Engineer: One arginine on a helix of the target, the small subunit of exodeoxyribonuclease 7 from Actinomycetes, meets aromatic side chains from both chains of an antibody Fv.
The target sequence is: MTPSSKDAPSTAQRAASYESARDELAEVVARLEAGGLSLDESLTLWERGEKLAAICTRFLDGARERVEQALRTAPDSGAADAGGDEPEA
The starting Fv is: VH: QVQLQQSGPRLVRPSQTLSLTCAISGDSISNGGLYWSWIRQSPSRGLEWLGRTYYYFKEFNEYAVSVKSRITVNPDTSRNQFTLQLNSVTPEDTALYYCARSSSKHDARLFEYWGQGTLVTVSS VL: QSALTQPASVSGSPGQSITISCTGTSSDVGSASFVTWYQQHPDKAPKVLLYYVNKRASGVSSRFSGSKSGNTASLTISGLQAEDQADYHCSSLARSFLVVFGGGTKLTVL

Predicted starting complex, target first:
Amino acid sequence: MTPSSKDAPSTAQRAASYESARDELAEVVARLEAGGLSLDESLTLWERGEKLAAICTRFLDGARERVEQALRTAPDSGAADAGGDEPEA
Amino acid sequence: QVQLQQSGPRLVRPSQTLSLTCAISGDSISNGGLYWSWIRQSPSRGLEWLGRTYYYFKEFNEYAVSVKSRITVNPDTSRNQFTLQLNSVTPEDTALYYCARSSSKHDARLFEYWGQGTLVTVSS
Amino acid sequence: QSALTQPASVSGSPGQSITISCTGTSSDVGSASFVTWYQQHPDKAPKVLLYYVNKRASGVSSRFSGSKSGNTASLTISGLQAEDQADYHCSSLARSFLVVFGGGTKLTVL
């Protein structure tokens, strides 16, 4: 179930949620890179990492959509390169 | 300070649904990176993790294989609480039930905060 | 049947060291690398002692240490004290990021 528009997280809540997912993913990656894990242990961490990466990707796609919407409603005052902004965290 | 306060009935009849509530203060259930679990304990089985809910932009749930067909864990963001529903209970579900919080720093395996425990007896 | 095997009980005298083992089976059960240890006194919720095999939680005495060998993690309590008398539980991760617990070990201080 997705939250309704009045229950949607704020920009600060979205950023904190992204930072938490990114940090958890970074920890998973660090543990995989440190080595010394059995195949089953590596698969357990890999599965978690894949889920966290999907979560982070969903956030970044949503941030791109918000930037694109803001640019469509803004006055046309930018140079041709203004639309090349990277996604925000 | 984080506190988890449990409520719910202590006696449930076989075949009925066991329902417990865990109310959260000092944290928000919708904070990303926090994991909210139900764990039970009995003399015959020791500690047994049942399932969890957590929020990363939306709700996620994961359940132990042993109860997956009977369990639901529901967050309630408006009341800042989460519930356990365990269907079709038998006397083997008699246990001390805890809610607990863990965080993303430790892959949801460090249960740092626990509720006070609710002893639920399933008997006819 | 617990996914992690612990001895049902261990005992020791004050000042001695004791070791509690936690062993998972292959594939579907928790692994030694992800083991977390909990201490539980009567009528209280469990408290974290060690995680990731040998990392101590904040405020935990250095008398508690951990190790692993193969698919067995071990908790060692050195300089045994009366207040160490408690139940000790291990937990780990299984596939799909599920949490599993051992059956628990009752430590008696003689």

Analyst: That is target Arg48, contacted by heavy-chain Tyr35 and Tyr54 and light-chain Phe97. Numbering runs sequentially along each chain, not by an antibody scheme. Every structure and outcome here is a prediction, with no experimental measurement behind it.

Engineer: Heavy-chain Tyr56 in CDR-H2 rests against target Ser20, Ala21 and Ile55 and hydrogen-bonds to Glu24. Is p.Tyr56Phe an upgrade?

Analyst: No, a large predicted downgrade, with no reliable binding pose. Only the hydroxyl is removed, which suggests that this site needs the polar tip as well as the ring, though not necessarily for that particular bond.

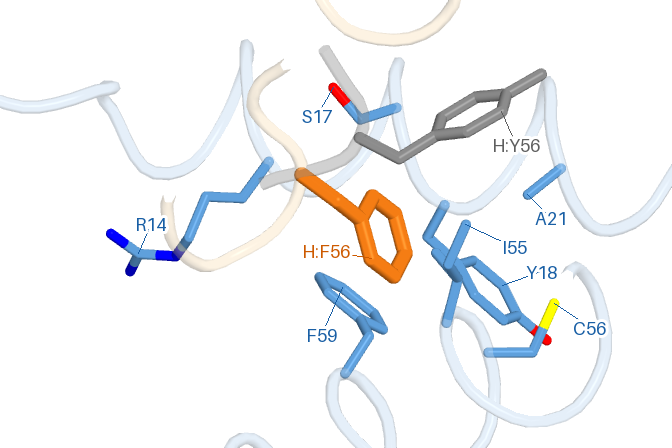
Heavy-chain p.Tyr56Phe, with the old side chain gray, the new one orange, and target residues including Ser17, Ala21 and Ile55 blue. Dashes in these pictures mark polar contacts in a single prediction; a bond that most other predictions lack is treated as absent in the text.

Engineer: Heavy-chain Tyr35 in CDR-H1 hydrogen-bonds to target Glu24 and Arg48 and leans on that arginine. How does p.Tyr35Gln alter recognition?

Analyst: Predicted recognition worsens sharply, and no convincing complex emerges. Glutamine can form hydrogen bonds, but probably cannot replace the ring's reach and rigidity.

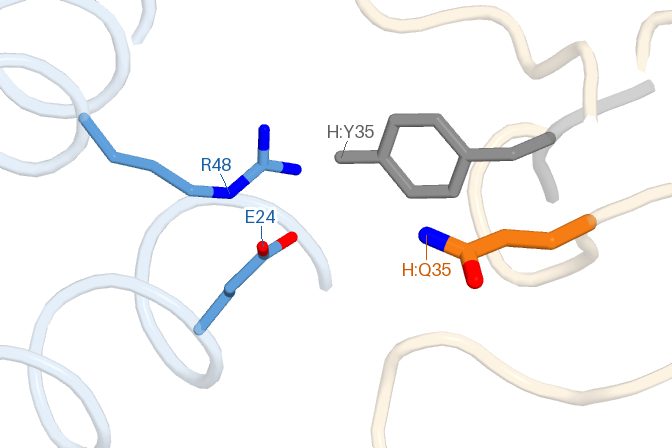
Heavy-chain p.Tyr35Gln beside target Glu24 and Arg48.

Engineer: Heavy-chain Phe57 in CDR-H2 touches target Arg14, Ser17, Tyr18, Ile55 and Phe59. Is p.Phe57Tyr enhancing, neutral or detrimental for affinity?

Analyst: Enhancing, as modelled, so this variant becomes the baseline. The tyrosine lies against target Ile55 and Arg58, where a polar tip may suit the charged surroundings. Heavy-chain Tyr56 gains target Phe59 but loses Ser20 and its bond to Glu24, while heavy-chain Tyr54 loses its bond to target Arg48. The benefit may come from the loop settling differently.

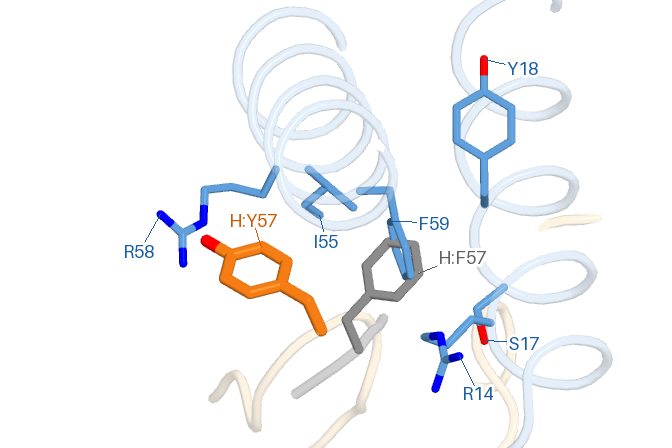
Heavy-chain p.Phe57Tyr among target Tyr18, Ile55, Arg58 and Phe59.

Engineer: In this baseline, heavy-chain Tyr35 hydrogen-bonds to target Glu24. Tighter or looser binding after p.Tyr35Thr?

Analyst: Much looser, by prediction, with no dependable pose. Threonine is probably too short to reach the glutamate, and like glutamine it offers polarity without a ring.

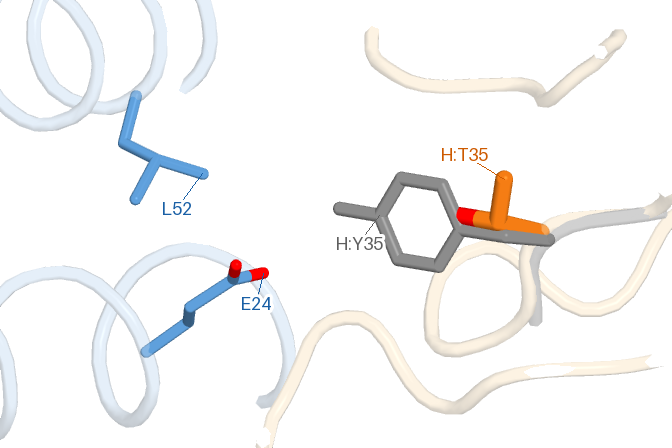
Heavy-chain p.Tyr35Thr laid onto the baseline pose, near target Glu24 and Leu52.

Engineer: Heavy-chain Phe60 in CDR-H2 sits against target Lys51 and Ile55. Is p.Phe60Met an upgrade?

Analyst: No, a steep computed downgrade that leaves the Fv's placement uncertain. Methionine is hydrophobic too, but a flat ring may cover the isoleucine and the lysine's hydrocarbon stem better than a flexible chain does.

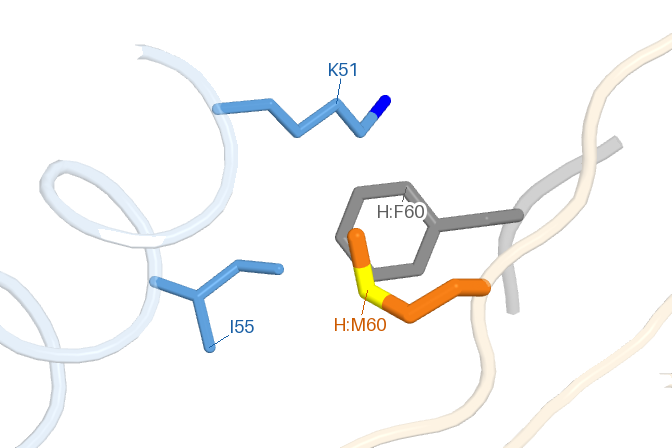
Heavy-chain p.Phe60Met beside target Lys51 and Ile55.

Engineer: Heavy-chain Ala108 in CDR-H3 only grazes target Arg48. What does p.Ala108Glu do to recognition?

Analyst: Modelled recognition becomes far worse, with no trustworthy pose. A salt bridge to the arginine looks plausible, but glutamate may be too large for the space, or be repelled by nearby target Glu24.

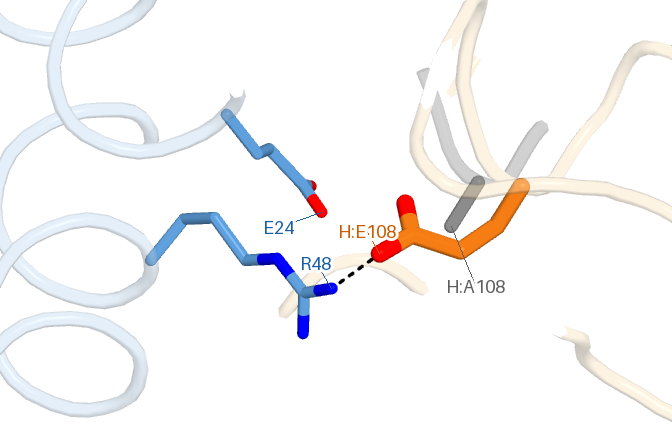
Heavy-chain p.Ala108Glu with target Glu24 and Arg48.

Engineer: Heavy-chain Ser104, also in CDR-H3, touches target Glu24. How would you classify the effect of p.Ser104Asp on affinity?

Analyst: Strongly detrimental in the prediction, which yields no clear binding arrangement. The likely cause is a negative charge placed directly beside another.

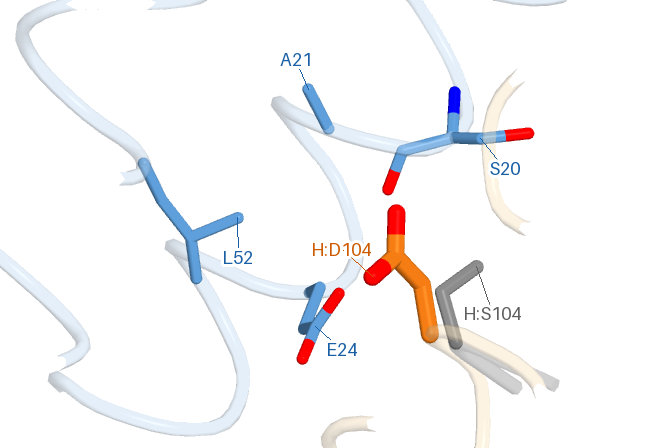
Heavy-chain p.Ser104Asp laid onto the baseline pose, near target Ser20, Ala21 and Glu24.

Engineer: Light-chain Arg95 in CDR-L3 lies along target Leu43, Thr44 and Glu47, forming a salt bridge with the last. Tighter or looser after p.Arg95Gly?

Analyst: Far looser is the expectation, and the pose is unresolved. Glycine removes both the charge pairing and the packing, and may also make the loop floppier. This variant cannot separate those effects.

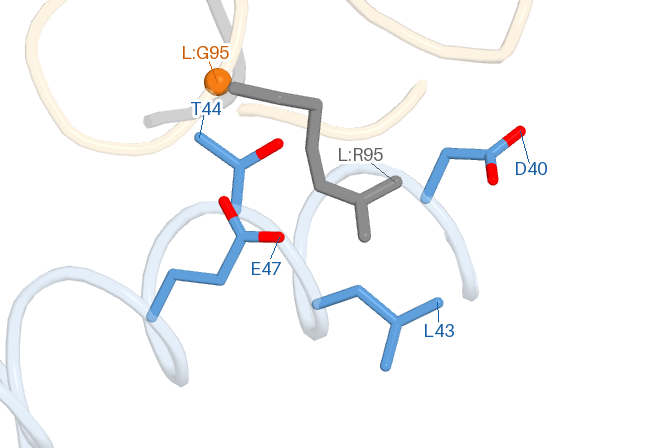
Light-chain p.Arg95Gly laid onto the baseline pose, near target Leu43, Thr44 and Glu47.

Engineer: Heavy-chain Tyr56 now contacts target Ser17, Ala21, Ile55 and Phe59. Is p.Tyr56Phe an upgrade in this setting?

Analyst: No, again a large predicted downgrade without a reliable pose. This baseline already lacks the bond from that tyrosine to target Glu24, so the contacts do not explain why the hydroxyl matters.

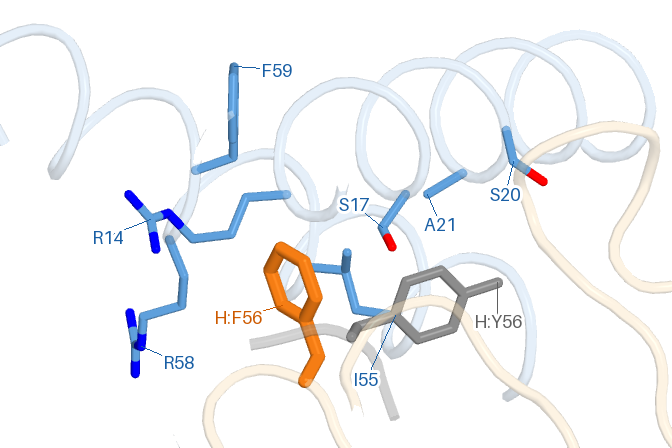
Heavy-chain p.Tyr56Phe among target Ser17, Ala21, Ile55 and Phe59.

Engineer: Light-chain Leu93 in CDR-L3 touches target Thr44. How does p.Leu93Trp change recognition?

Analyst: Computed recognition worsens greatly. Tryptophan keeps target Thr44 and adds Leu45 and Arg48. Heavy-chain Asp107 gains a salt bridge to target Arg31, and packing against target Glu47 passes from light-chain Arg95 to light-chain Phe97. The bulky ring may disturb its neighbours, but the contacts give no clear reason for so large a drop.

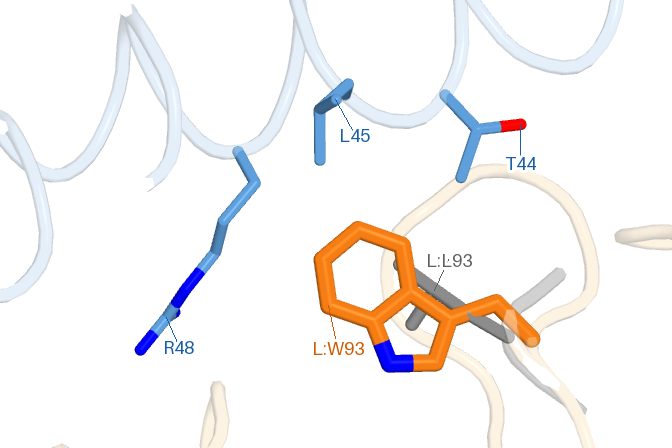
Light-chain p.Leu93Trp with target Thr44, Leu45 and Arg48.

Engineer: Light-chain Tyr52 in CDR-L2 rests on target Arg31. Is p.Tyr52Ala enhancing, neutral or detrimental?

Analyst: Heavily detrimental to predicted affinity. Alanine makes no consistent target contact, and the Fv adopts a different pose. The ring against the arginine may help set this baseline's orientation.

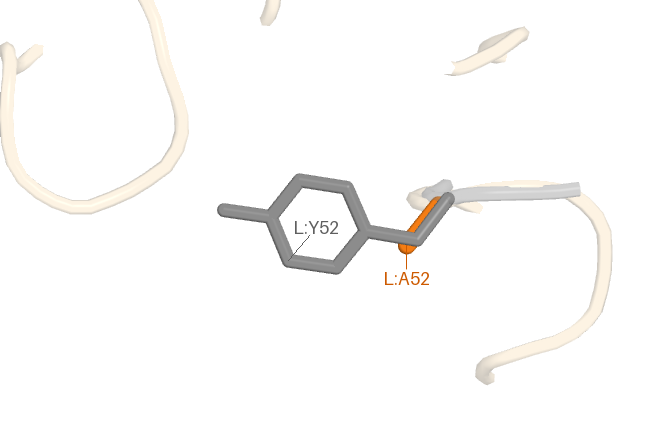
Light-chain p.Tyr52Ala, with the baseline binder laid onto the variant's pose and no target residue near enough to draw.

Engineer: Back at heavy-chain Tyr56, against target Ser17, Ala21, Ile55 and Phe59, is binding tighter or looser after p.Tyr56Lys?

Analyst: Much looser, as computed, with no credible pose. Lysine probably brings an unwelcome charge to a largely nonpolar patch. Taken with the phenylalanine variants, this suggests a need for both ring and hydroxyl.

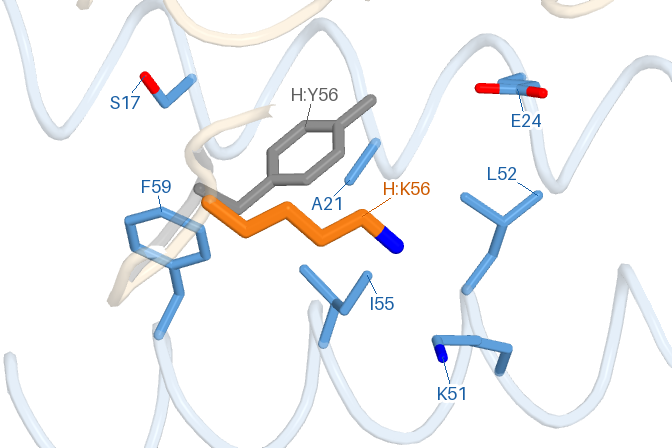
Heavy-chain p.Tyr56Lys laid onto the baseline pose, near target Ala21, Glu24, Ile55 and Phe59.

Engineer: Is p.Tyr52Lys an upgrade, where light-chain Tyr52 meets target Arg31?

Analyst: No, a severe predicted downgrade, and the complex is poorly defined. Like alanine, lysine gives up the aromatic face, and it may also repel the arginine.

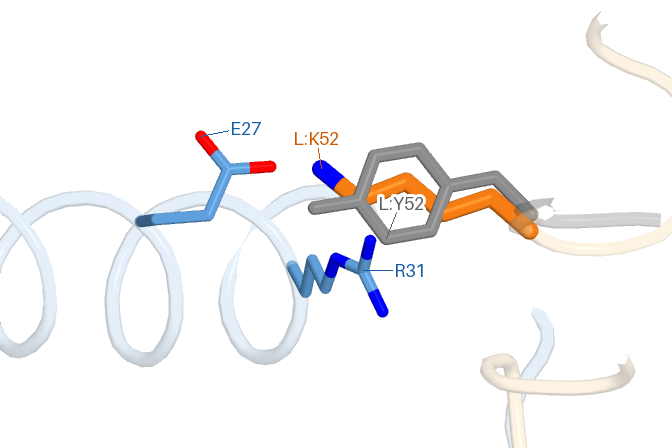
Light-chain p.Tyr52Lys laid onto the baseline pose, near target Glu27 and Arg31.

Engineer: Heavy-chain Asp107 in CDR-H3 lies against target Arg48. How does p.Asp107Leu alter recognition?

Analyst: Predicted recognition improves, and this variant becomes the baseline. Leucine settles against target Glu24, Glu27 and Val28. Heavy-chain Arg109 gains a salt bridge to target Glu24, and heavy-chain Asn31 a hydrogen bond to target Gln13. Light-chain Phe97 takes over target Thr44 from light-chain Leu93 and Phe34, and the latter also leaves target Glu41. Leucine plausibly covers the valine and the glutamates' hydrocarbon stems while removing a negative charge near an acidic patch.

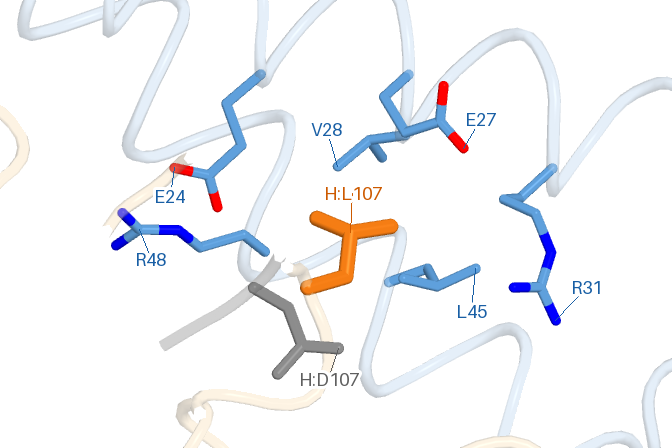
Heavy-chain p.Asp107Leu among target Glu24, Glu27, Val28 and Arg48.

Engineer: Light-chain Phe97 in CDR-L3 now touches target Thr44, Leu45 and Arg48. How would you classify p.Phe97Leu?

Analyst: About neutral for modelled affinity, so the baseline keeps phenylalanine. Leucine contacts target Glu47, Arg48 and Lys51. Around target Arg48, heavy-chain Tyr35 loses its hydrogen bond, heavy-chain Arg109 gains packing, and heavy-chain Arg52 brings a like charge close. These changes may roughly cancel.

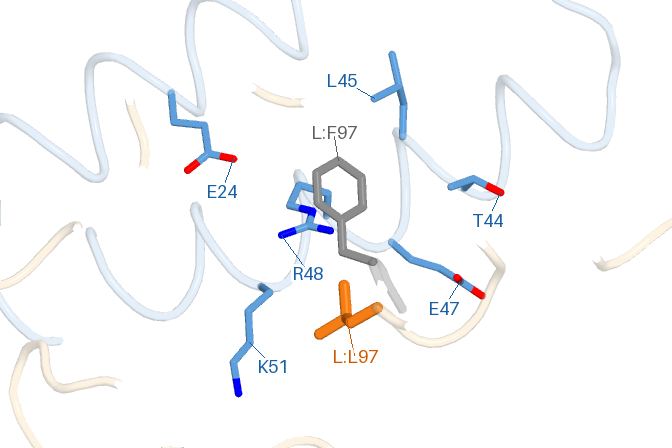
Light-chain p.Phe97Leu with target Thr44, Leu45, Glu47, Arg48 and Lys51.

Engineer: Which design ranks highest overall?

Analyst: The one carrying heavy-chain p.Phe57Tyr and p.Asp107Leu. It is predicted to be far better than the start, with moderate confidence in its interface.
Its sequence is: VH: QVQLQQSGPRLVRPSQTLSLTCAISGDSISNGGLYWSWIRQSPSRGLEWLGRTYYYYKEFNEYAVSVKSRITVNPDTSRNQFTLQLNSVTPEDTALYYCARSSSKHLARLFEYWGQGTLVTVSS VL: QSALTQPASVSGSPGQSITISCTGTSSDVGSASFVTWYQQHPDKAPKVLLYYVNKRASGVSSRFSGSKSGNTASLTISGLQAEDQADYHCSSLARSFLVVFGGGTKLTVL

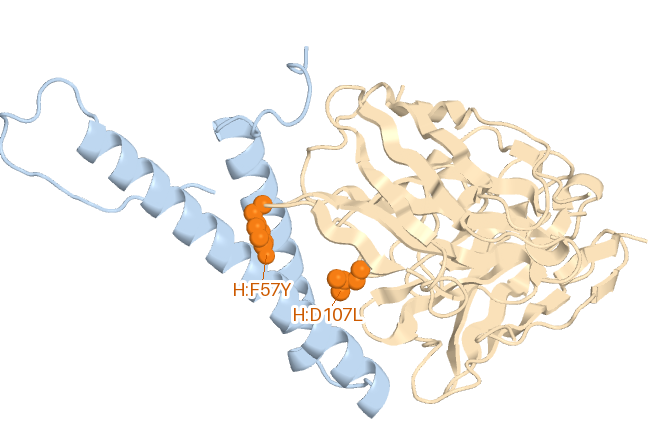
The whole final complex, with the target pale blue, the binder pale orange, and the side chains that differ from the start as orange spheres.

Engineer: What does this target want from a binder?

Analyst: The predictions favor aromatic rings around target Ile55: tyrosines at heavy-chain 56 and 57, and phenylalanine at heavy-chain 60. Near target Glu24 and Arg48, they favor heavy-chain Tyr35, small uncharged residues at heavy-chain 104 and 108, and a hydrophobic leucine at heavy-chain 107 reaching target Val28.

Charge pairs complete the modelled interface: light-chain Arg95 with target Glu47, heavy-chain Arg109 with target Glu24, and heavy-chain Glu62 with target Lys51, although only the first is probed by a substitution. Light-chain 97 accepts either phenylalanine or leucine. Light-chain 52 prefers tyrosine to alanine or lysine, though its contact with target Arg31 is not evident in the final complex.

The predictions argue against acidic side chains near target Glu24, lysine at heavy-chain 56, tryptophan at light-chain 93 and glycine at light-chain 95. They also disfavor losing the rings at heavy-chain 35 and 60, or even just the hydroxyl of heavy-chain Tyr56.